# Designing a nanobody against a cellobiose-specific IIB component

The target is the cellobiose-specific IIB component of the phosphotransferase system, a bacterial sugar uptake pathway, from Bacillota.

Target sequence: MKKIVLICVAGMSTSLLVSHMRDAAKADNYECEINAYPIANAPNVIPEADIVLLGPQVKYMANKLKTEYPEKLIEAIDMRVYGMIDGKGALAQARRVMGE

The binder is a 126-residue nanobody with this starting sequence: EVQLVESGGGLVQAGDSLRLSCTASGRILSILHSAWFRQAPGKEREFVSVILWENGSTDYADSVRGRFSISADSAKNTVYLQMNSLKPEDTAVYYCAVLAGVRLPGSPDDIPDRHWGQGTQVTVSS

In silico complex, binder last:
Amino acid sequence: MKKIVLICVAGMSTSLLVSHMRDAAKADNYECEINAYPIANAPNVIPEADIVLLGPQVKYMANKLKTEYPEKLIEAIDMRVYGMIDGKGALAQARRVMGE
Amino acid sequence: EVQLVESGGGLVQAGDSLRLSCTASGRILSILHSAWFRQAPGKEREFVSVILWENGSTDYADSVRGRFSISADSAKNTVYLQMNSLKPEDTAVYYCAVLAGVRLPGSPDDIPDRHWGQGTQVTVSS
Repeated sequence: MKKIVLICVAGMSTSLLVSHMRDAAKADNYECEINAYPIANAPNVIPEADIVLLGPQVKYMANKLKTEYPEKLIEAIDMRVYGMIDGKGALAQARRVMGE
Repeated sequence: EVQLVESGGGLVQAGDSLRLSCTASGRILSILHSAWFRQAPGKEREFVSVILWENGSTDYADSVRGRFSISADSAKNTVYLQMNSLKPEDTAVYYCAVLAGVRLPGSPDDIPDRHWGQGTQVTVSS
């Protein structure tokens, strides 16, 4: 079971994106956990993640986080995907980066 | 419930500029994100540009990066696409897309959804 972690600012856009990603996973019979957390939670949640997706508001932390967790998959969410709340696209991005 | 009015399309020569506008009206609580897409004859609708209204962050398709610029005016509920150095390959119907919250009468939930305009034709001749 894959653990997909989003590090994002809490809000309506993030909540809706996670909900749409879960819907896409269910539609594809893809078993995974998808949860979003603020940047303050990064030390607690990144170690257990199979992939970390960064929201646009925390994208500026990408290089720092990749340095702190060099063996973790850490990617910024495509802005077109986030902007349209494309849950299927966000899930596809995560799976593609994981090599699936 | 949300109505999007696009304007600014037309027929121009290669190298010209155009500015598209998209104004959202109706029962809008807030606009979260706006985007432009385009569809050339016989092709799939493709992403052009996006703006996140909360912080002004923008992104562009590689084919338009450096030539097109997206902006928003929150006071007017309007998103713009400034298109410079137009090429024949930019010929398409351009669609505005908006993620906006609306308030439904008697509903406790305000669920944001995607809304699309009817499109405006941009034709660039060589």

The site on the target comprises Met12, Ser13, Leu16, Met79, Arg80, Tyr82, Gly83 and Met84 in helices, and Pro56, Gln57 and Ile85 in loops. Numbering is sequential along each chain and follows no antibody scheme.

All structures and outcomes here come from computer predictions of the interface, not from measurement. Each round tests a mutation on the reference, the best design so far, which is initially the starting nanobody.

## Round 1: Pro112Gln

Problem: What does Pro112Gln do in the binder's CDR3?

Solution: It underperforms the reference in silico by a wide margin and is dropped. Proline rests against the target's Met12 and Leu16, whereas the glutamine variant cannot be placed reliably. A polar amide may be a poor match for these nonpolar neighbours.

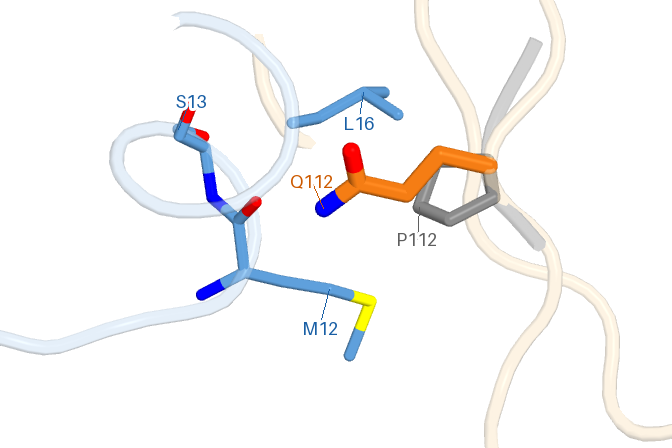
Pro112Gln, overlaid on the earlier pose near Met12, Ser13 and Leu16, with the old side chain gray, the new one orange and target residues blue. Each close-up shows one of several predicted models, with close polar atoms joined by dashes; the text counts only contacts that most of the models share.

## Round 2: Leu99Arg

Problem: How does Leu99Arg, also in CDR3, fare?

Solution: The variant greatly underperforms and is discarded. Leucine makes hydrophobic contact with the target's Ile85, and with arginine the binding geometry becomes uncertain. Burying a charge beside isoleucine is probably costly.

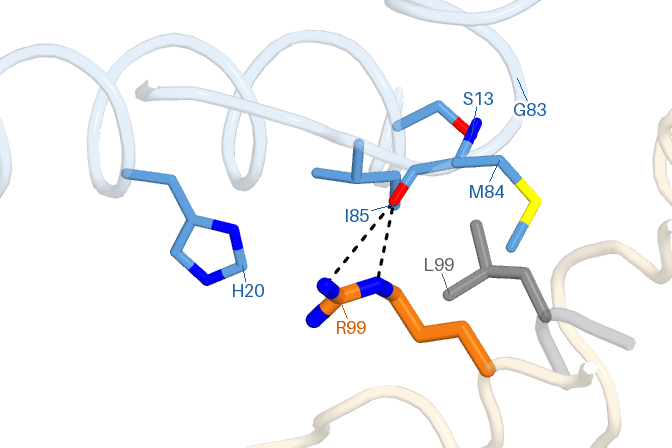
Leu99Arg near the target's Ser13, Gly83, Met84 and Ile85.

## Round 3: His33Thr

Problem: What follows from His33Thr in the binder's CDR1?

Solution: It underperforms, so histidine stays. His33 hydrogen bonds to the target's Ser13 and Gly83 backbone while lying against Tyr82 and Gly83. The threonine variant has no dependable pose, perhaps because its side chain is too short to span these partners.

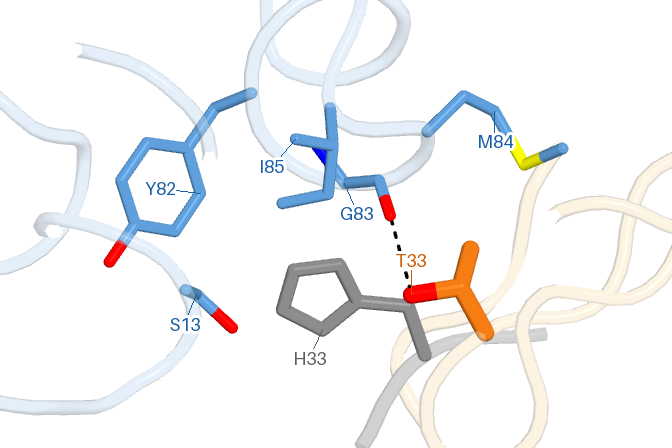
His33Thr with the target's Ser13, Tyr82 and Gly83.

## Round 4: Asp59Phe

Problem: How does the design respond to Asp59Phe in CDR2?

Solution: It falls far behind the reference in silico, and the mutation is rejected. Aspartate sits against the target's Met79. Aromatic rings often pair well with methionine, yet this variant yields no trustworthy pose, suggesting that the position needs something other than nonpolar bulk.

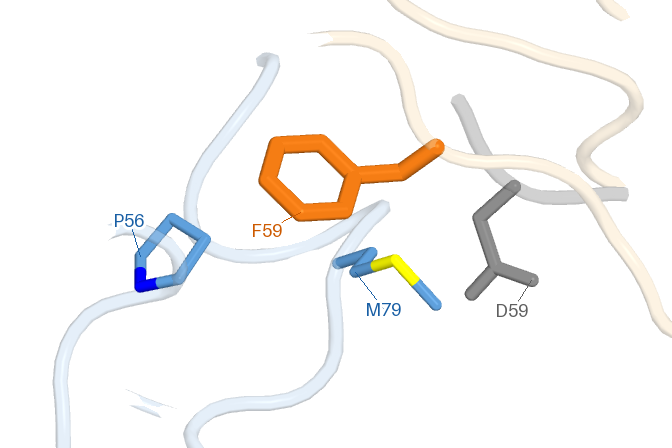
Asp59Phe beside the target's Pro56 and Met79.

## Round 5: Ser57Leu

Problem: What is the effect of Ser57Leu in CDR2?

Solution: This variant outperforms the reference and replaces it. The binder's serine touches the target's Met79, while leucine lies against the target's Pro56 and Gln57. The larger, nonpolar side chain plausibly covers the proline ring and the carbons of the glutamine more fully.

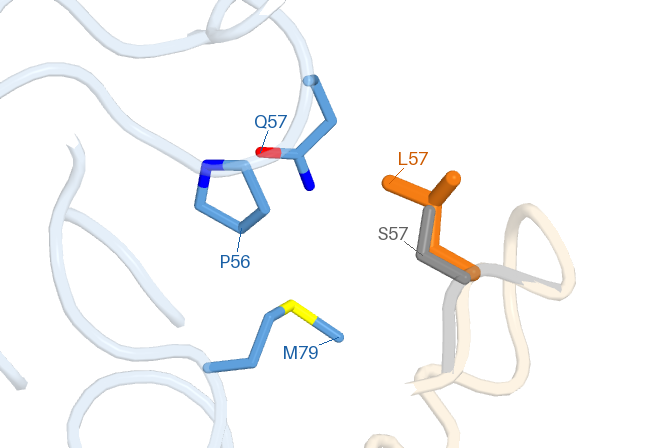
Ser57Leu with the target's Pro56, Gln57 and Met79.

## Round 6: Asn55Asp

Problem: With Leu57 in the binder, what does Asn55Asp do in CDR2?

Solution: It outperforms by a large margin in silico and joins Ser57Leu in the reference. Asparagine only grazes the target's Gln57, but aspartate settles against it and forms a hydrogen bond. The two side chains are nearly the same size, so the gain likely comes from the carboxylate, a strong acceptor for glutamine's amide hydrogens.

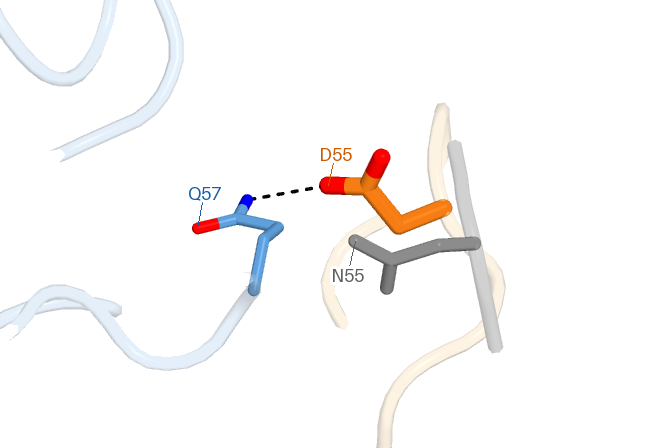
Asn55Asp beside the target's Gln57.

## Round 7: His33Leu

Problem: How does His33Leu in CDR1 compare with the reference?

Solution: It underperforms heavily and is set aside. Histidine keeps its hydrogen bonds to the target's Ser13 and Gly83 in this reference, and contacts Tyr82, Gly83 and Ile85. Leucine cannot form those bonds, and its pose is unresolved. Together with the threonine result, this suggests a need for both reach and polar atoms.

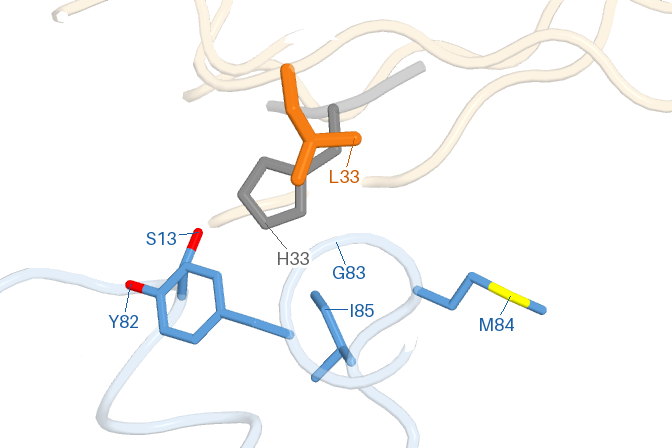
His33Leu among the target's Ser13, Tyr82, Gly83 and Ile85.

## Round 8: Asp59Leu

Problem: What comes of Asp59Leu in CDR2?

Solution: The variant sharply underperforms, and aspartate is retained. The contact with the target's Met79 gives way to an uncertain placement. Leucine is much closer to aspartate in size than phenylalanine is, so loss of the carboxylate seems a better explanation than bulk alone.

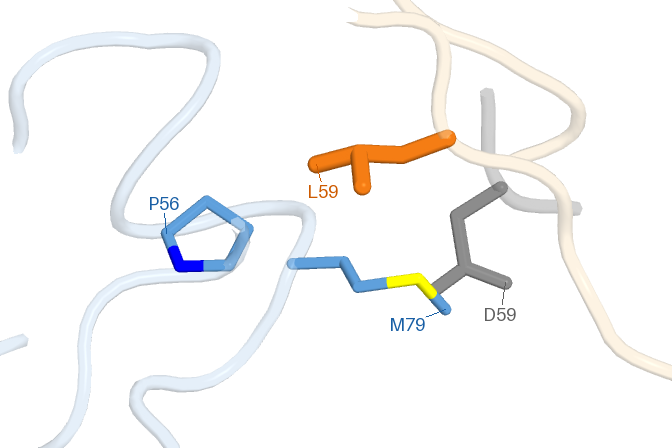
Asp59Leu near the target's Pro56 and Met79.

## Round 9: Thr58Arg

Problem: Does Thr58Arg in CDR2 make a difference?

Solution: It performs about level with the reference, which keeps threonine. Both side chains merely brush the target's Met79, so the added length and charge apparently find little to engage.

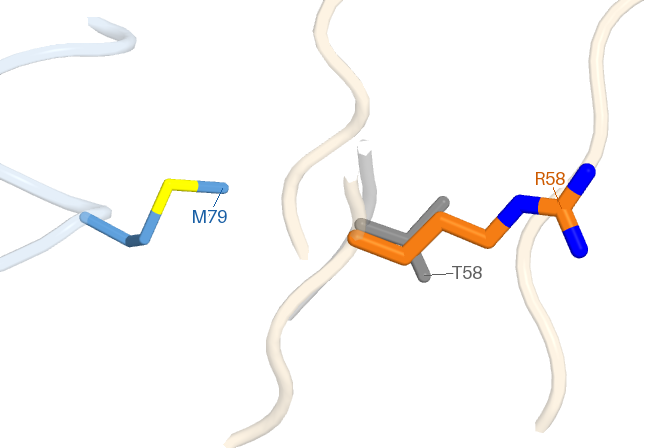
Thr58Arg and the target's Met79.

## Round 10: Arg114Trp

Problem: What happens with Arg114Trp in CDR3?

Solution: It outperforms in silico and is carried forward with Ser57Leu and Asn55Asp. Arginine lies against the target's Met84 and hydrogen bonds to the backbone of Met84 and Ile85. Tryptophan gives up the Ile85 bond but keeps both interactions with Met84.

Other contacts shift too. The binder's Ala35 and Phe47 now meet the target's Met84 as Ala97 leaves it, Val50 trades Met79 for Gly83, and Leu52 loses Pro56. A more hydrophobic enclosure for Met84 may explain the gain.

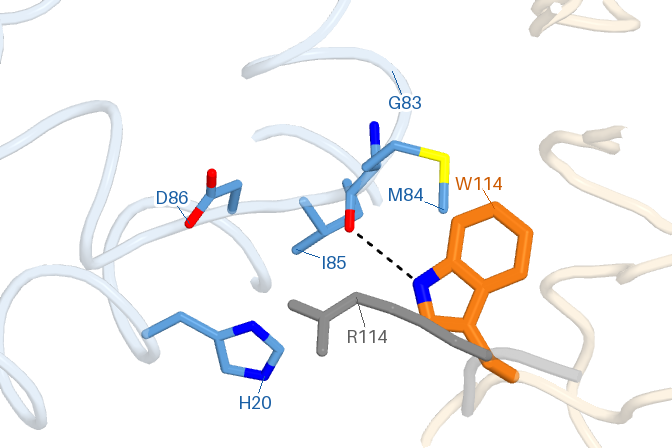
Arg114Trp with the target's Gly83, Met84 and Ile85.

## Round 11: Ile111Tyr

Problem: How does Ile111Tyr in CDR3 perform?

Solution: The result is essentially unchanged, and the mutation is not adopted. Isoleucine hardly reaches the target's Leu16, and tyrosine finds no consistent partner. The position appears peripheral.

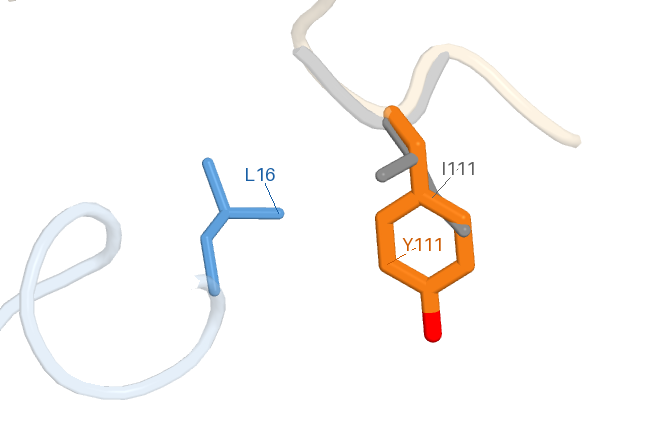
Ile111Tyr near the target's Leu16.

## Round 12: Trp114Leu

Problem: Where does Trp114Leu in CDR3 leave the design?

Solution: It roughly matches the reference, so tryptophan remains. Leucine still contacts the target's Met84 but lacks the bond to its backbone. The binder's Val50, Leu52 and Trp116 pick up Met79, Pro56 and Met84, respectively, while His33 loses Ile85, and Ala35 and Phe47 lose Met84. Nonpolar contact at position 114 therefore seems to count for more than the hydrogen bond.

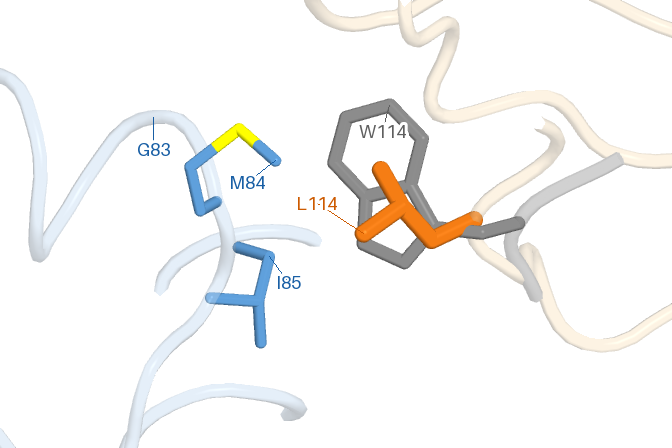
Trp114Leu with the target's Gly83, Met84 and Ile85.

## Round 13: Pro112Ala

Problem: What does Pro112Ala do in CDR3?

Solution: It neither outperforms nor underperforms appreciably, and proline stays. Alanine keeps the contact with the target's Met12 and loses the one with Leu16. Neither the proline ring nor that Leu16 contact appears essential in this reference.

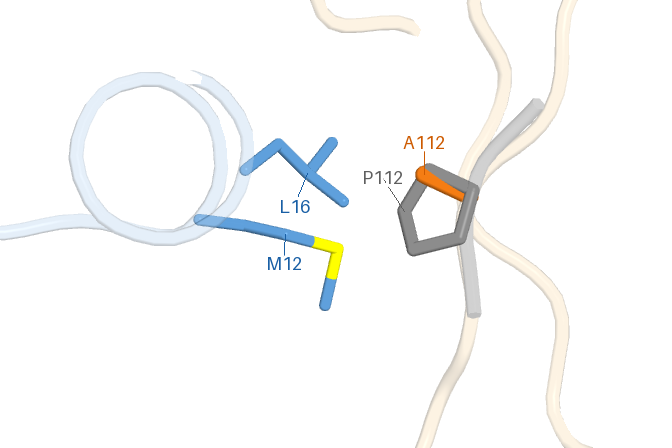
Pro112Ala beside the target's Met12 and Leu16.

## Round 14: Pro112Tyr

Problem: And how does Pro112Tyr fare?

Solution: This too is on a par with the reference and is not kept. Like proline, tyrosine contacts the target's Met12 and Leu16. Since small and large side chains both fit, glutamine's poor showing may reflect its polarity, although it was tested on an earlier reference.

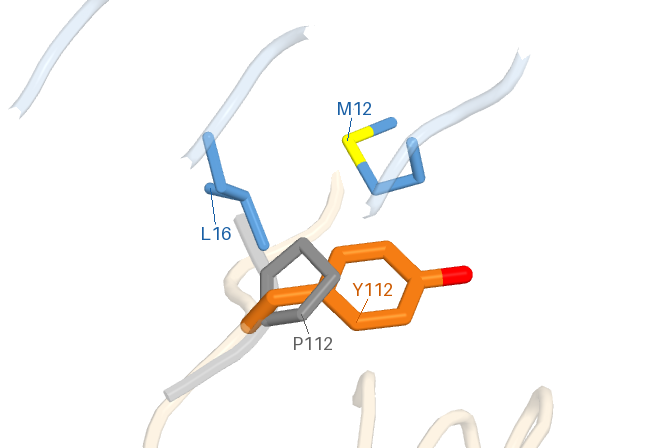
Pro112Tyr beside the target's Met12 and Leu16.

## Round 15: Asp59Asn

Problem: What is the outcome of Asp59Asn in CDR2?

Solution: It underperforms by a long way in silico and is rejected. In this reference, aspartate contacts the target's Met79 and hydrogen bonds to the Arg80 backbone. Asparagine has almost the same shape, yet gives no reliable pose. As with phenylalanine and leucine, the likely cause is the missing carboxylate, a strong acceptor for a backbone amide.

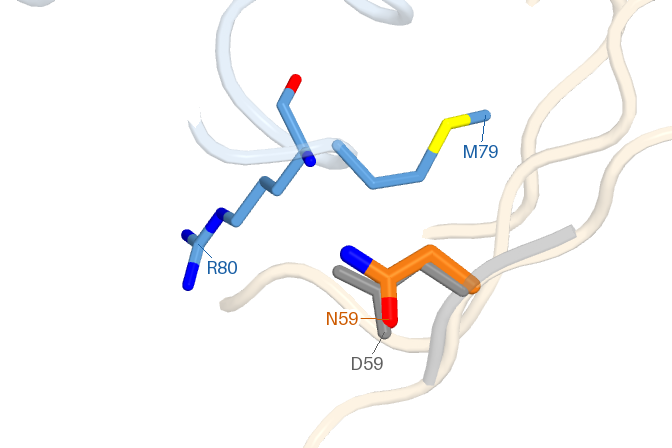
Asp59Asn, overlaid on the earlier pose, with the target's Met79 and Arg80.

## Round 16: Leu52Pro

Problem: How does Leu52Pro in CDR2 affect the design?

Solution: It greatly underperforms, leaving the reference as it is. Leucine nestles against the target's Met79 and Tyr82, whereas proline contacts Gln57 instead, and the binder's Asp55 loses its hydrogen bond to that glutamine. Proline's constrained backbone may reshape the loop, sacrificing both the packing and the bond.

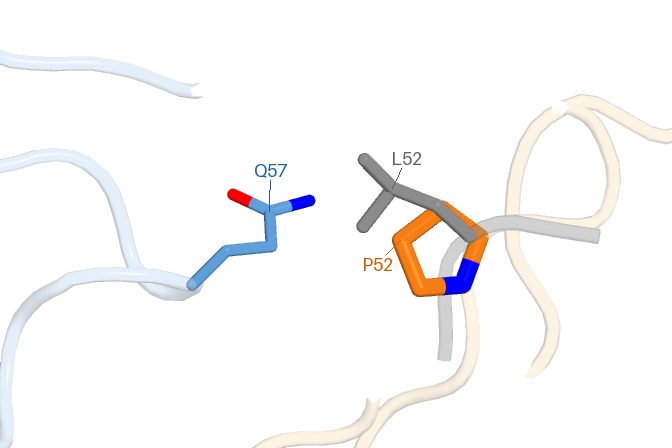
Leu52Pro near the target's Gln57, with the old binder overlaid on the new pose.

## The resulting design

The best design carries Asn55Asp, Ser57Leu and Arg114Trp. It far outperforms the starting nanobody in silico, and its interface is predicted with confidence.

Final sequence: EVQLVESGGGLVQAGDSLRLSCTASGRILSILHSAWFRQAPGKEREFVSVILWEDGLTDYADSVRGRFSISADSAKNTVYLQMNSLKPEDTAVYYCAVLAGVRLPGSPDDIPDWHWGQGTQVTVSS

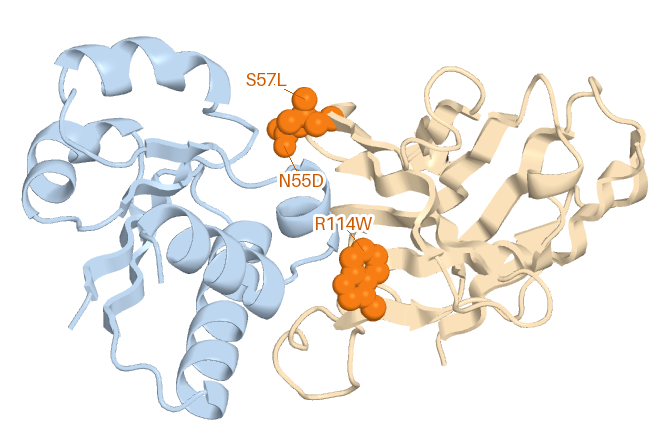
The whole final complex, with the target pale blue, the binder pale orange and the side chains that differ from the start as orange spheres.

## What this target wants from a binder

The predictions favor a nonpolar pocket for the target's Met84, lined by the binder's Ala35, Phe37, Phe47, Val50 and Trp114. Leucine serves about as well at position 114, and the other pocket residues are untested. Further packing comes from the binder's Leu52 against Met79 and Tyr82, Leu57 against Pro56, Gln57 and Met79, and Leu99 against Leu16 and Ile85.

The favored polar contacts are specific: the binder's His33 for the target's Ser13 and Gly83 backbone, Asp55 for Gln57, and Asp59 for the Arg80 backbone. Binder position 112 accepts proline, alanine or tyrosine, while the mutations tried at 58 and 111 change little.

The predictions argue against removing the binder's carboxylate at 59, even for asparagine, and against threonine or leucine at 33, proline at 52, arginine at 99 and glutamine at 112.